Changes to a minibinder against a DUF4258 protein

The target is a DUF4258 domain-containing protein from Pseudomonadota.

Target sequence: MDLTHHAVERMQQRGIARAELDCLLRYGRPEYDHHGGRIFFVDKSSRRRLAAHFGSRLAERVGRLYAVVGHDGAVLTVGHRFHRIKRH

Starting binder sequence: SAIEAFARAMPREGLVDALNDLKEIAKTTGSKSDKKDAENFVKFFEKAIPEYDAIVAREGKPDAPNQ

Here is the predicted structure of the unmutated complex.
């Protein structure tokens, strides 16, 4: 999975670890834009499975993420679905 | 529809943040492929935001953390 320069910068700025992105892409649900692109996020059932397997902290962190992926599989950007005050 | 699915999947704040990032990518990327993808996503998110607002007007806010 290739990250664009923009995606790397946003992950650094937004405090998103590569392992969290990898988890999102592996366990997340894609929604399609009808041009070959995808947006990944973790729905309620997937978040519960993540919590059961990997713990509630990881599930909470990954559950706040989205990733936008181009038609060729490049991650264009990564961000938070919900704007909440973070505690480390 | 796909637009409704996006609008239900992300709260309004997330849709706006994604739209702004994709606009920046479309303007600044050196990759023609990435530019085309970003432009398509911009069109999609520009439709998803008013769809989110229509859903809220009809059903109330769908952006609770537990969905």
């Amino acid at each position: 999975m290739d990250l664009t320069h923009h995606a790397v910068e946003r992950m650094q700025q937004r405090g998103i670890a590569r392992a969290e992105l990898d988890c999102l892409l592996r366990y997340g649900r894609p929604e399609y834009d009808h041009h070959g692109g995808r947006i990944f996020f973790v729905d309620k059932s997937s978040r519960r499975r993540l919590a059961a397997h990997f713990g509630s902290r990881l599930a909470e962190r990954v559950g706040r993420l989205y990733a936008v992926v181009g038609h060729d599989g490049a991650v264009l950007t990564v961000g938070h679905r919900f704007h909440r005050i973070k505690r480390h | 529809s796909a637009i409704e699915a996006f609008a239900r999947a992300m709260p309004r704040e997330g849709l706006v943040d994604a739209l702004n990032d994709l606009k920046e990518i479309a303007k600044t990327t050196g990759s023609k492929s990435d530019k085309k993808d970003a432009e398509n996503f911009v069109k999609f998110f520009e439709k998803a935001i008013p769809e989110y607002d229509a859903i809220v007007a009809r059903e109330g806010k769908p952006d609770a953390p537990n969905q």

All structures and outcomes here are computed predictions, not measurements of binding.

Trial 1 makes Q67N in the starting binder, which is the current lead. Its terminal Gln67 has no steady target contact. Would the variant be expected to bind less well?

Prediction: No, about as well. Asn67 only grazes target Lys44 and Arg81, so this position probably contributes little. The lead stays.

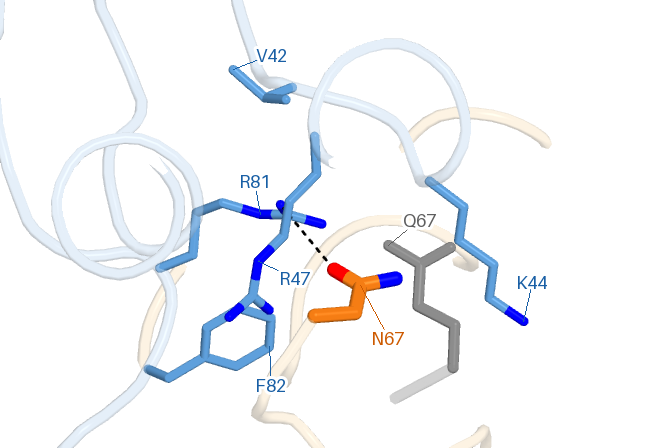
Q67N near target Lys44 and Arg81, with the old binder laid onto the new pose, the old side chain gray, the new one orange and target residues blue. Here and below, any dashes link polar atoms that lie close in one sampled model; only those that persist from model to model count as bonds in the text.

Trial 2 is D21T/N40T. Binder Asp21, in helix 2, forms salt bridges with target Arg10 and Arg14 and hydrogen bonds to Thr77. Binder Asn40, in helix 3, touches target His35. Is it true that the pair would impair modelled recognition?

Prediction: True, recognition is impaired, and the pair is dropped. Thr21 still touches target Arg10 and Thr77, but without the salt bridges or hydrogen bond, while Thr40 keeps its predecessor's contact. Losing a negative charge beside arginines is the likely cost, though neither change is tested alone.

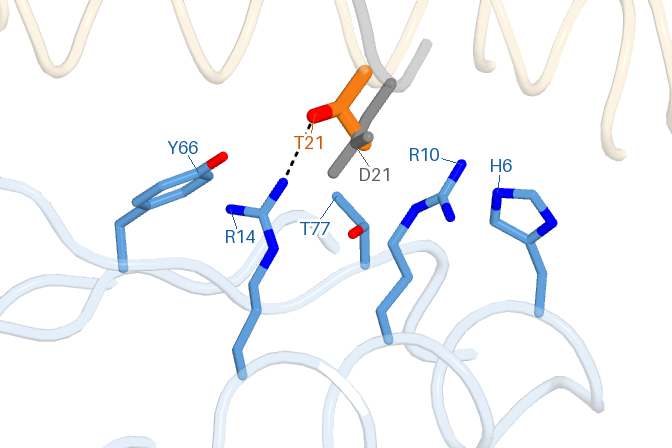
D21T beside target Arg10, Arg14 and Thr77.

Trial 3, I25W, replaces a helix 2 isoleucine lying against target His6 and Leu76. What does it do to the computed strength of the complex?

Prediction: It weakens it, so Ile25 stays. Trp25 keeps those partners and reaches target Thr4, but binder Glu24, Asp34 and Asp37 lose their packing with target His6, Leu76 and Gly70, respectively. The large ring may crowd its neighbours.

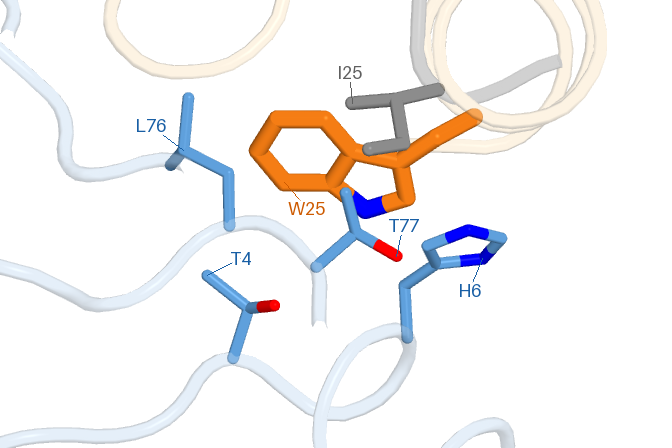
I25W beside target Thr4, His6 and Leu76.

Trial 4, D21W/F44K, replaces the binder's arginine-pairing Asp21 and its helix 3 Phe44, which touches target Asp33. Would this be a gain or a loss for predicted binding?

Prediction: A loss, and neither change is kept. Trp21 rests against target His6 and Arg10 without salt bridges, and Lys44 touches target Ile39. Target Arg10 now pairs with binder Asp17 instead of Glu24. Removing Asp21 again looks costly, although losing the Phe44 ring may contribute.

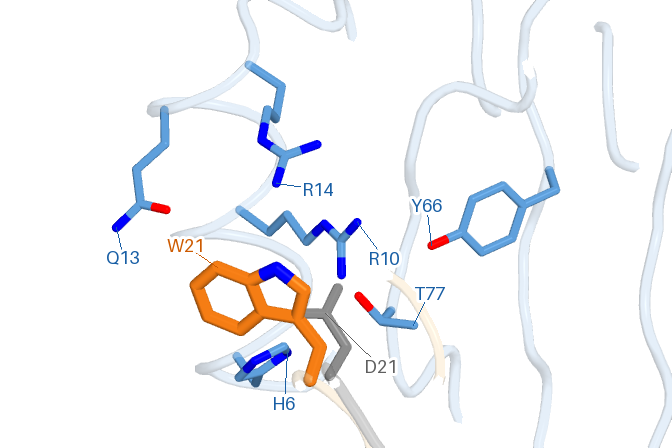
D21W beside target His6, Arg10 and Arg14.

Trial 5 is M10Y/F41Y. Binder Met10, in the loop after helix 1, touches target Tyr66. Binder Phe41, in helix 3, sits among target Asp33, Gly37, Arg38, Ile39, Val68 and Leu76. Does the modelled variant hold on as well as before?

Prediction: No, less well, and the lead stays. Tyr10 adds contact with target Arg81, and Tyr41 hydrogen bonds to the backbone of target Arg38 and Val69. However, binder Ala9, Asp21 and Leu22 each lose some packing. Accommodating the Tyr41 hydroxyl may shift the binder, but either change could be responsible.

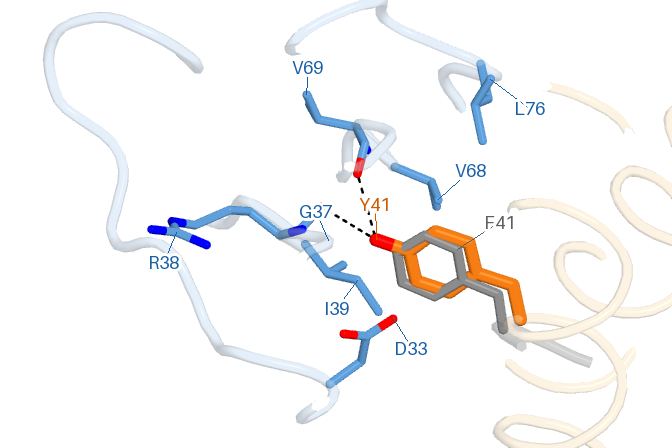
F41Y among target Arg38, Ile39, Val68 and Val69.

Trial 6, D34K, reverses a charge in helix 3, where binder Asp34 touches target Leu76 and lies near the similarly charged target Asp72. Would the variant be expected to bind less well?

Prediction: No, about as well. Lys34 forms a salt bridge with target Asp72 and touches Thr4 and Leu76. The cost of ordering and partly dehydrating a lysine may offset that attraction. Asp34 stays.

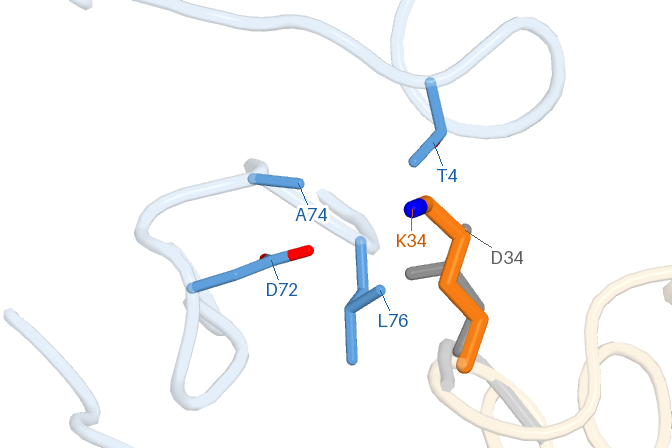
D34K beside target Thr4, Asp72 and Leu76.

Trial 7 is A9M. Binder Ala9, in helix 1, touches the target's Phe41 and hydrogen bonds through its backbone to target Arg81. The claim is that A9M would impair modelled recognition. True?

Prediction: Not true; recognition stays steady. Met9 keeps these contacts and reaches target Glu31, apparently to little effect. The backbone bond needs no particular side chain, and Ala9 remains.

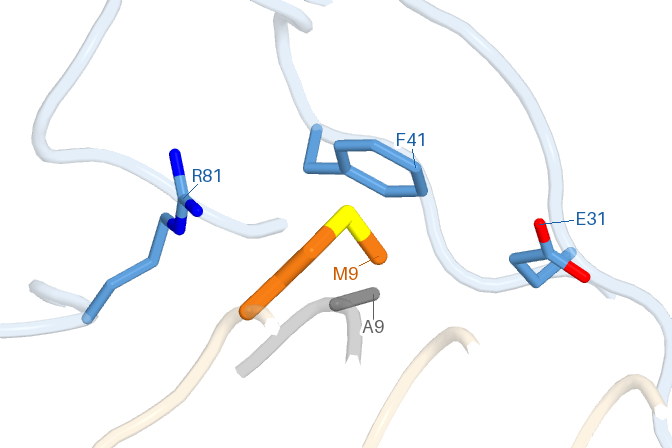
A9M beside target Glu31, Phe41 and Arg81.

Trial 8 makes D37E/F44E in helix 3. Binder Asp37 lies against target Gly70 and His71, near Asp72, and hydrogen bonds to the His71 backbone and side chain. Binder Phe44 touches target Asp33. What happens to the computed strength of the complex?

Prediction: It falls, and the pair is dropped. Glu37 preserves the aspartate's contacts, whereas Glu44 only brushes target Asp33, His34 and His35. This suggests, without isolating it, that trading a ring for an acid near target Asp33 is the problem.

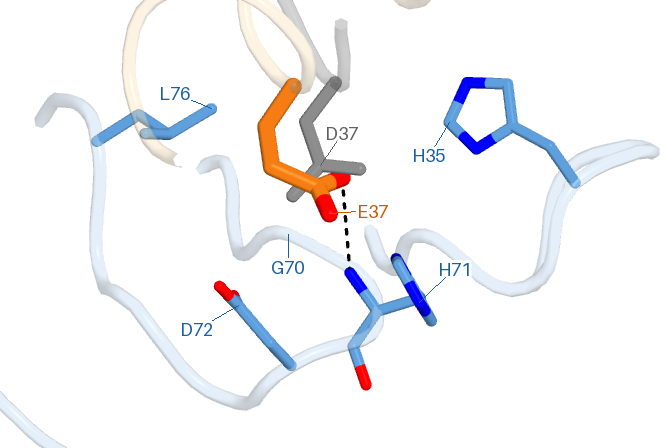
D37E beside target Gly70, His71 and Asp72.

Trial 9, E13K/D37L, replaces binder Glu13, which touches target His83 from helix 2, and binder Asp37, the partner of target His71. Is that a gain or a loss for predicted binding?

Prediction: A large loss, so the lead stays. Lys13 still touches target His83, but Leu37 meets only target Gly70. A leucine side chain cannot hydrogen bond to target His71, which is the likelier cause, though the charge reversal may add to it.

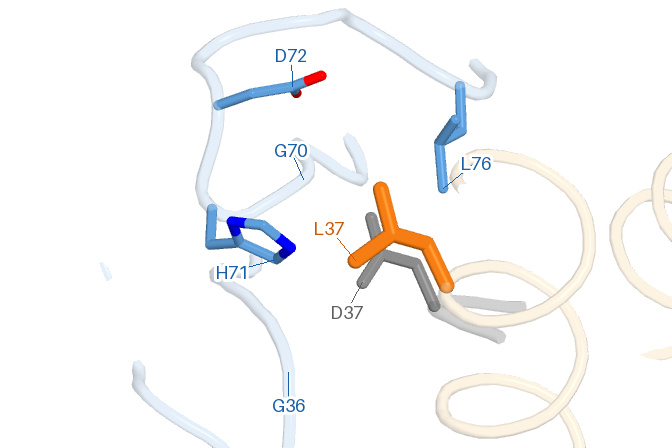
D37L beside target Gly70 and His71.

Trial 10 is F6H/F41I. Binder Phe6, in helix 1, lies against target Glu31 and Ile39, and binder Phe41 fills the patch around target Ile39, Val68 and Leu76. Does the modelled variant still hold on as well?

Prediction: No, it holds on less well and is set aside. Binder His6 retains only target Ile39, and binder Ile41 only target Val68. Isoleucine seems too small to span the ring's patch, although the histidine's share is unknown.

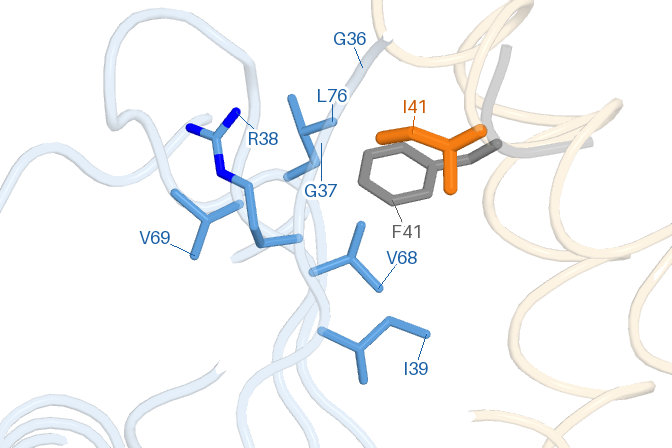
F41I among target Ile39, Val68 and Leu76.

Trial 11, A18V/D37M, alters binder Ala18, which faces target Tyr66 from helix 2, along with binder Asp37, bonded to target His71. Would the variant be expected to bind less well?

Prediction: Yes, far less well, and neither change is kept. Val18 still touches target Tyr66. Met37 lies against target Val69, Gly70 and Leu76 but makes no bonds to His71. Nonpolar packing appears a poor substitute for them, though valine's bulk may also hurt.

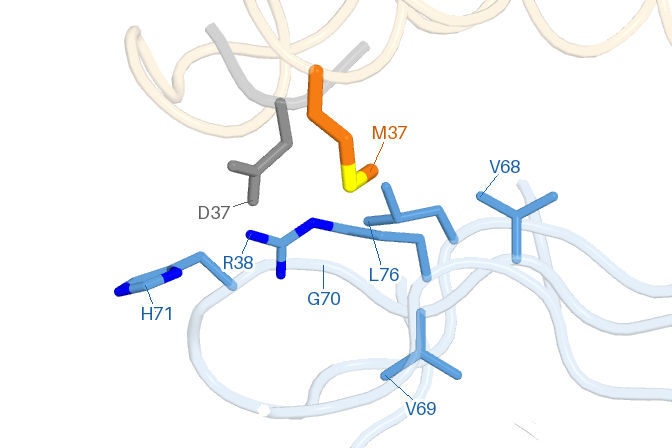
D37M beside target Val69, Gly70, His71 and Leu76.

Trial 12 is P11D/S33L. Binder Pro11, in the loop after helix 1, rests on target Arg81 and Phe82. Binder Ser33, in helix 3, grazes target His71 and Asp72. Is it true that the pair would impair modelled recognition?

Prediction: Not true; recognition improves, and both changes enter the current lead. Asp11 makes a backbone-to-backbone hydrogen bond with target Arg81, touches Phe82, and bonds to the backbone and side chain of His83. Leu33 only skims target Asp72. The loop's new bonds are the plausible explanation, but no variant separates the changes.

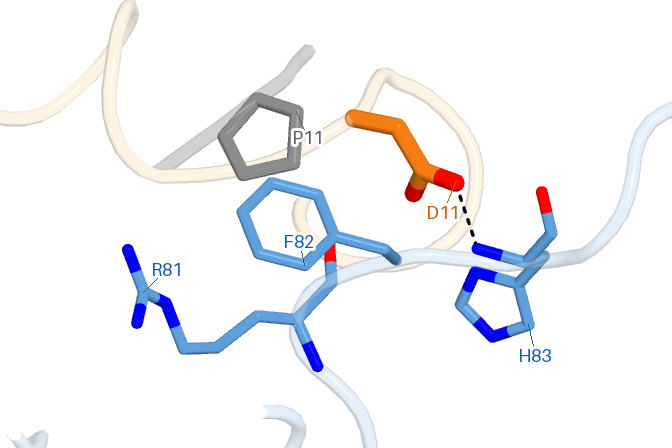
P11D beside target Arg81, Phe82 and His83.

Trial 13, F6V, replaces the helix 1 ring that now touches target Glu31, Ile39 and Phe41. What does it do to the computed strength of the complex?

Prediction: It strengthens it, and F6V is carried forward. Val6 keeps target Glu31 and Ile39, binder Ala5 gains target Glu31, and binder Phe41 reaches target Val69. A compact nonpolar side chain may let the helices settle more closely.

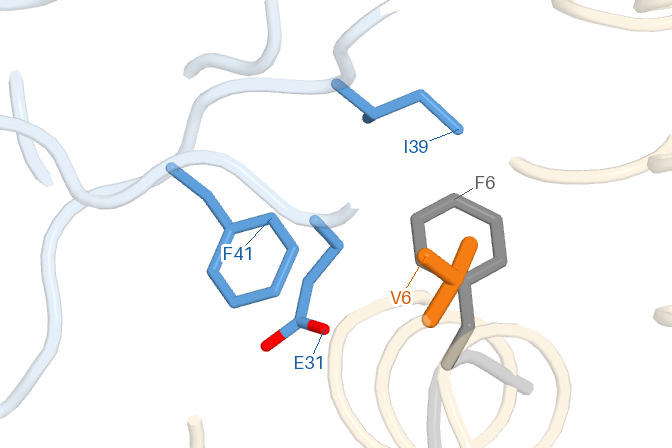
F6V beside target Glu31, Ile39 and Phe41.

Trial 14, E24W, replaces a helix 2 glutamate that forms a salt bridge with target Arg10. Would it be a gain or a loss for predicted binding?

Prediction: Neither one, so Glu24 stays. Trp24 makes only glancing contact with target His6 and Arg10. The salt bridge seems dispensable, perhaps because binder Asp21 also pairs with that arginine.

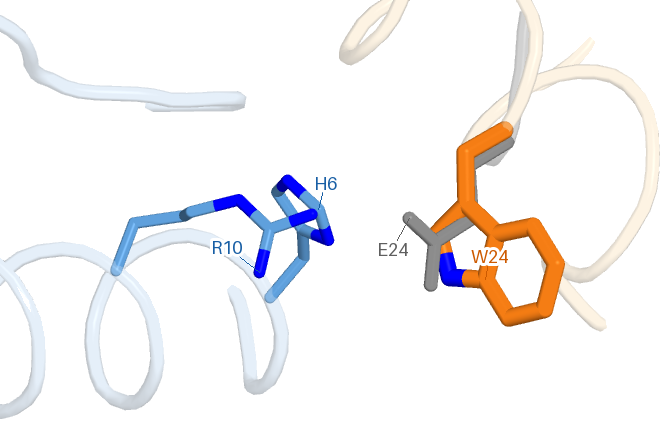
E24W beside target His6 and Arg10.

Trial 15, D37S, puts a small neutral residue where binder Asp37 hydrogen bonds to target His71. Does the modelled variant hold on as well as the current lead?

Prediction: Yes, about as well, and the lead is unchanged. Ser37 packs less but still bonds to the backbone and side chain of target His71, with no charge to repel Asp72. Taken with the leucine and methionine variants, this suggests that hydrogen bonding matters more here than charge.

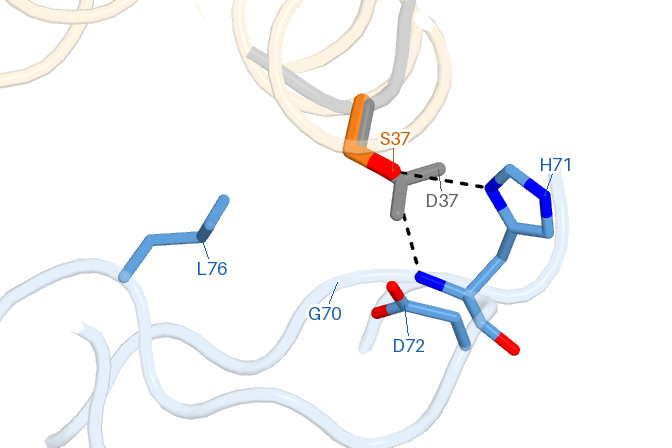
D37S beside target Gly70, His71 and Asp72.

Trial 16, A18R, lengthens the small helix 2 side chain facing target Tyr66. Would this variant be expected to bind less well?

Prediction: Yes, far less well, so Ala18 stays. Arg18 touches target Tyr66 and Gly79 and hydrogen bonds to the His80 backbone, but it brings positive charge close to target Arg14. Repulsion and crowding probably outweigh the added contacts.

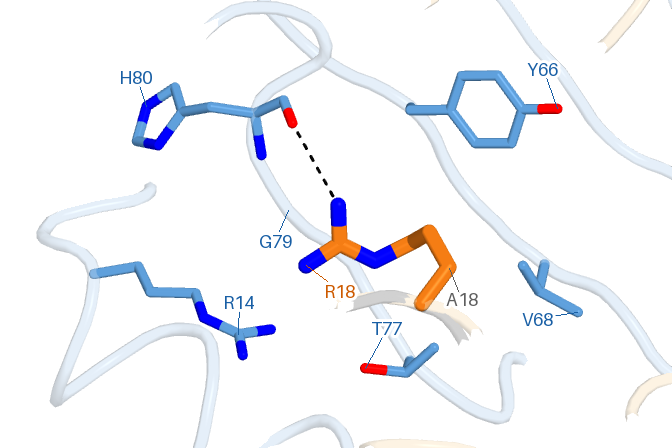
A18R among target Arg14, Tyr66, Gly79 and His80.

Trial 17 is N66E in the binder's tail, where Asn66 has no lasting contact with the target. The claim is that it would impair modelled recognition. True?

Prediction: Not true; recognition stays steady. Glu66 finds no regular partner either, which likely explains the indifference. Asn66 remains.

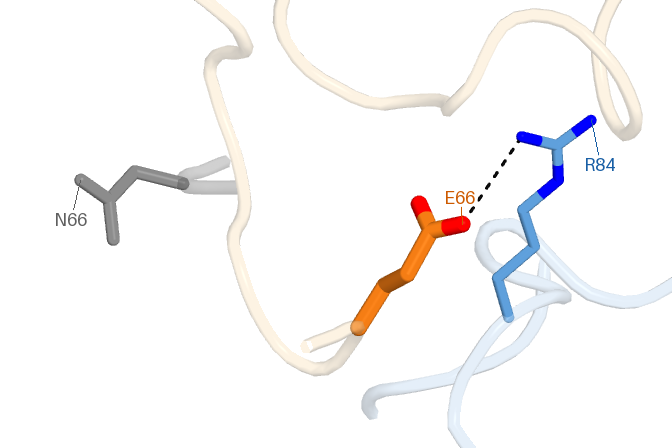
N66E with target Arg84, the old binder laid onto the new pose.

The best design in the series is the lead from trial 13, carrying F6V/P11D/S33L. It is predicted to bind far better than the start, with a confidently modelled interface.

Final binder sequence: SAIEAVARAMDREGLVDALNDLKEIAKTTGSKLDKKDAENFVKFFEKAIPEYDAIVAREGKPDAPNQ

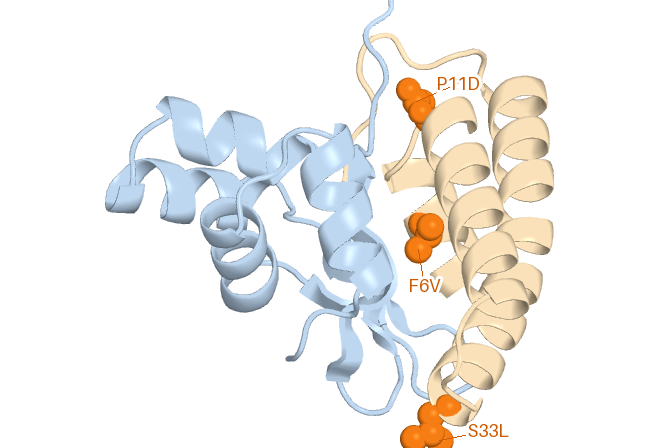
The whole final complex, with the target pale blue, the binder pale orange and side chains that differ from the start as orange spheres.

The predictions favor a nonpolar centre flanked by well-placed polar groups. In binder helix 3, they favor Phe41 over target Ile39, Val68 and Leu76, probably an uncharged ring at 44, and a small hydrogen-bonding residue, aspartate or serine, at 37 for target His71. In binder helix 2, they favor Asp21 against target Arg10 and Arg14, a small residue at 18 and a moderately sized nonpolar one at 25. They also favor valine at binder position 6 and, probably, aspartate at 11 to engage target Arg81 and His83. The evidence for positions 11, 21, 41 and 44 comes only from paired changes.

The predictions disfavor arginine at binder position 18 and tryptophan at 25 and, judging from pairs, nonpolar residues at 37 and removal of the acid at 21. The changes tried at 9, 24, 34, 66 and 67 make little difference, so an added contact or salt bridge does not by itself promise better predicted binding.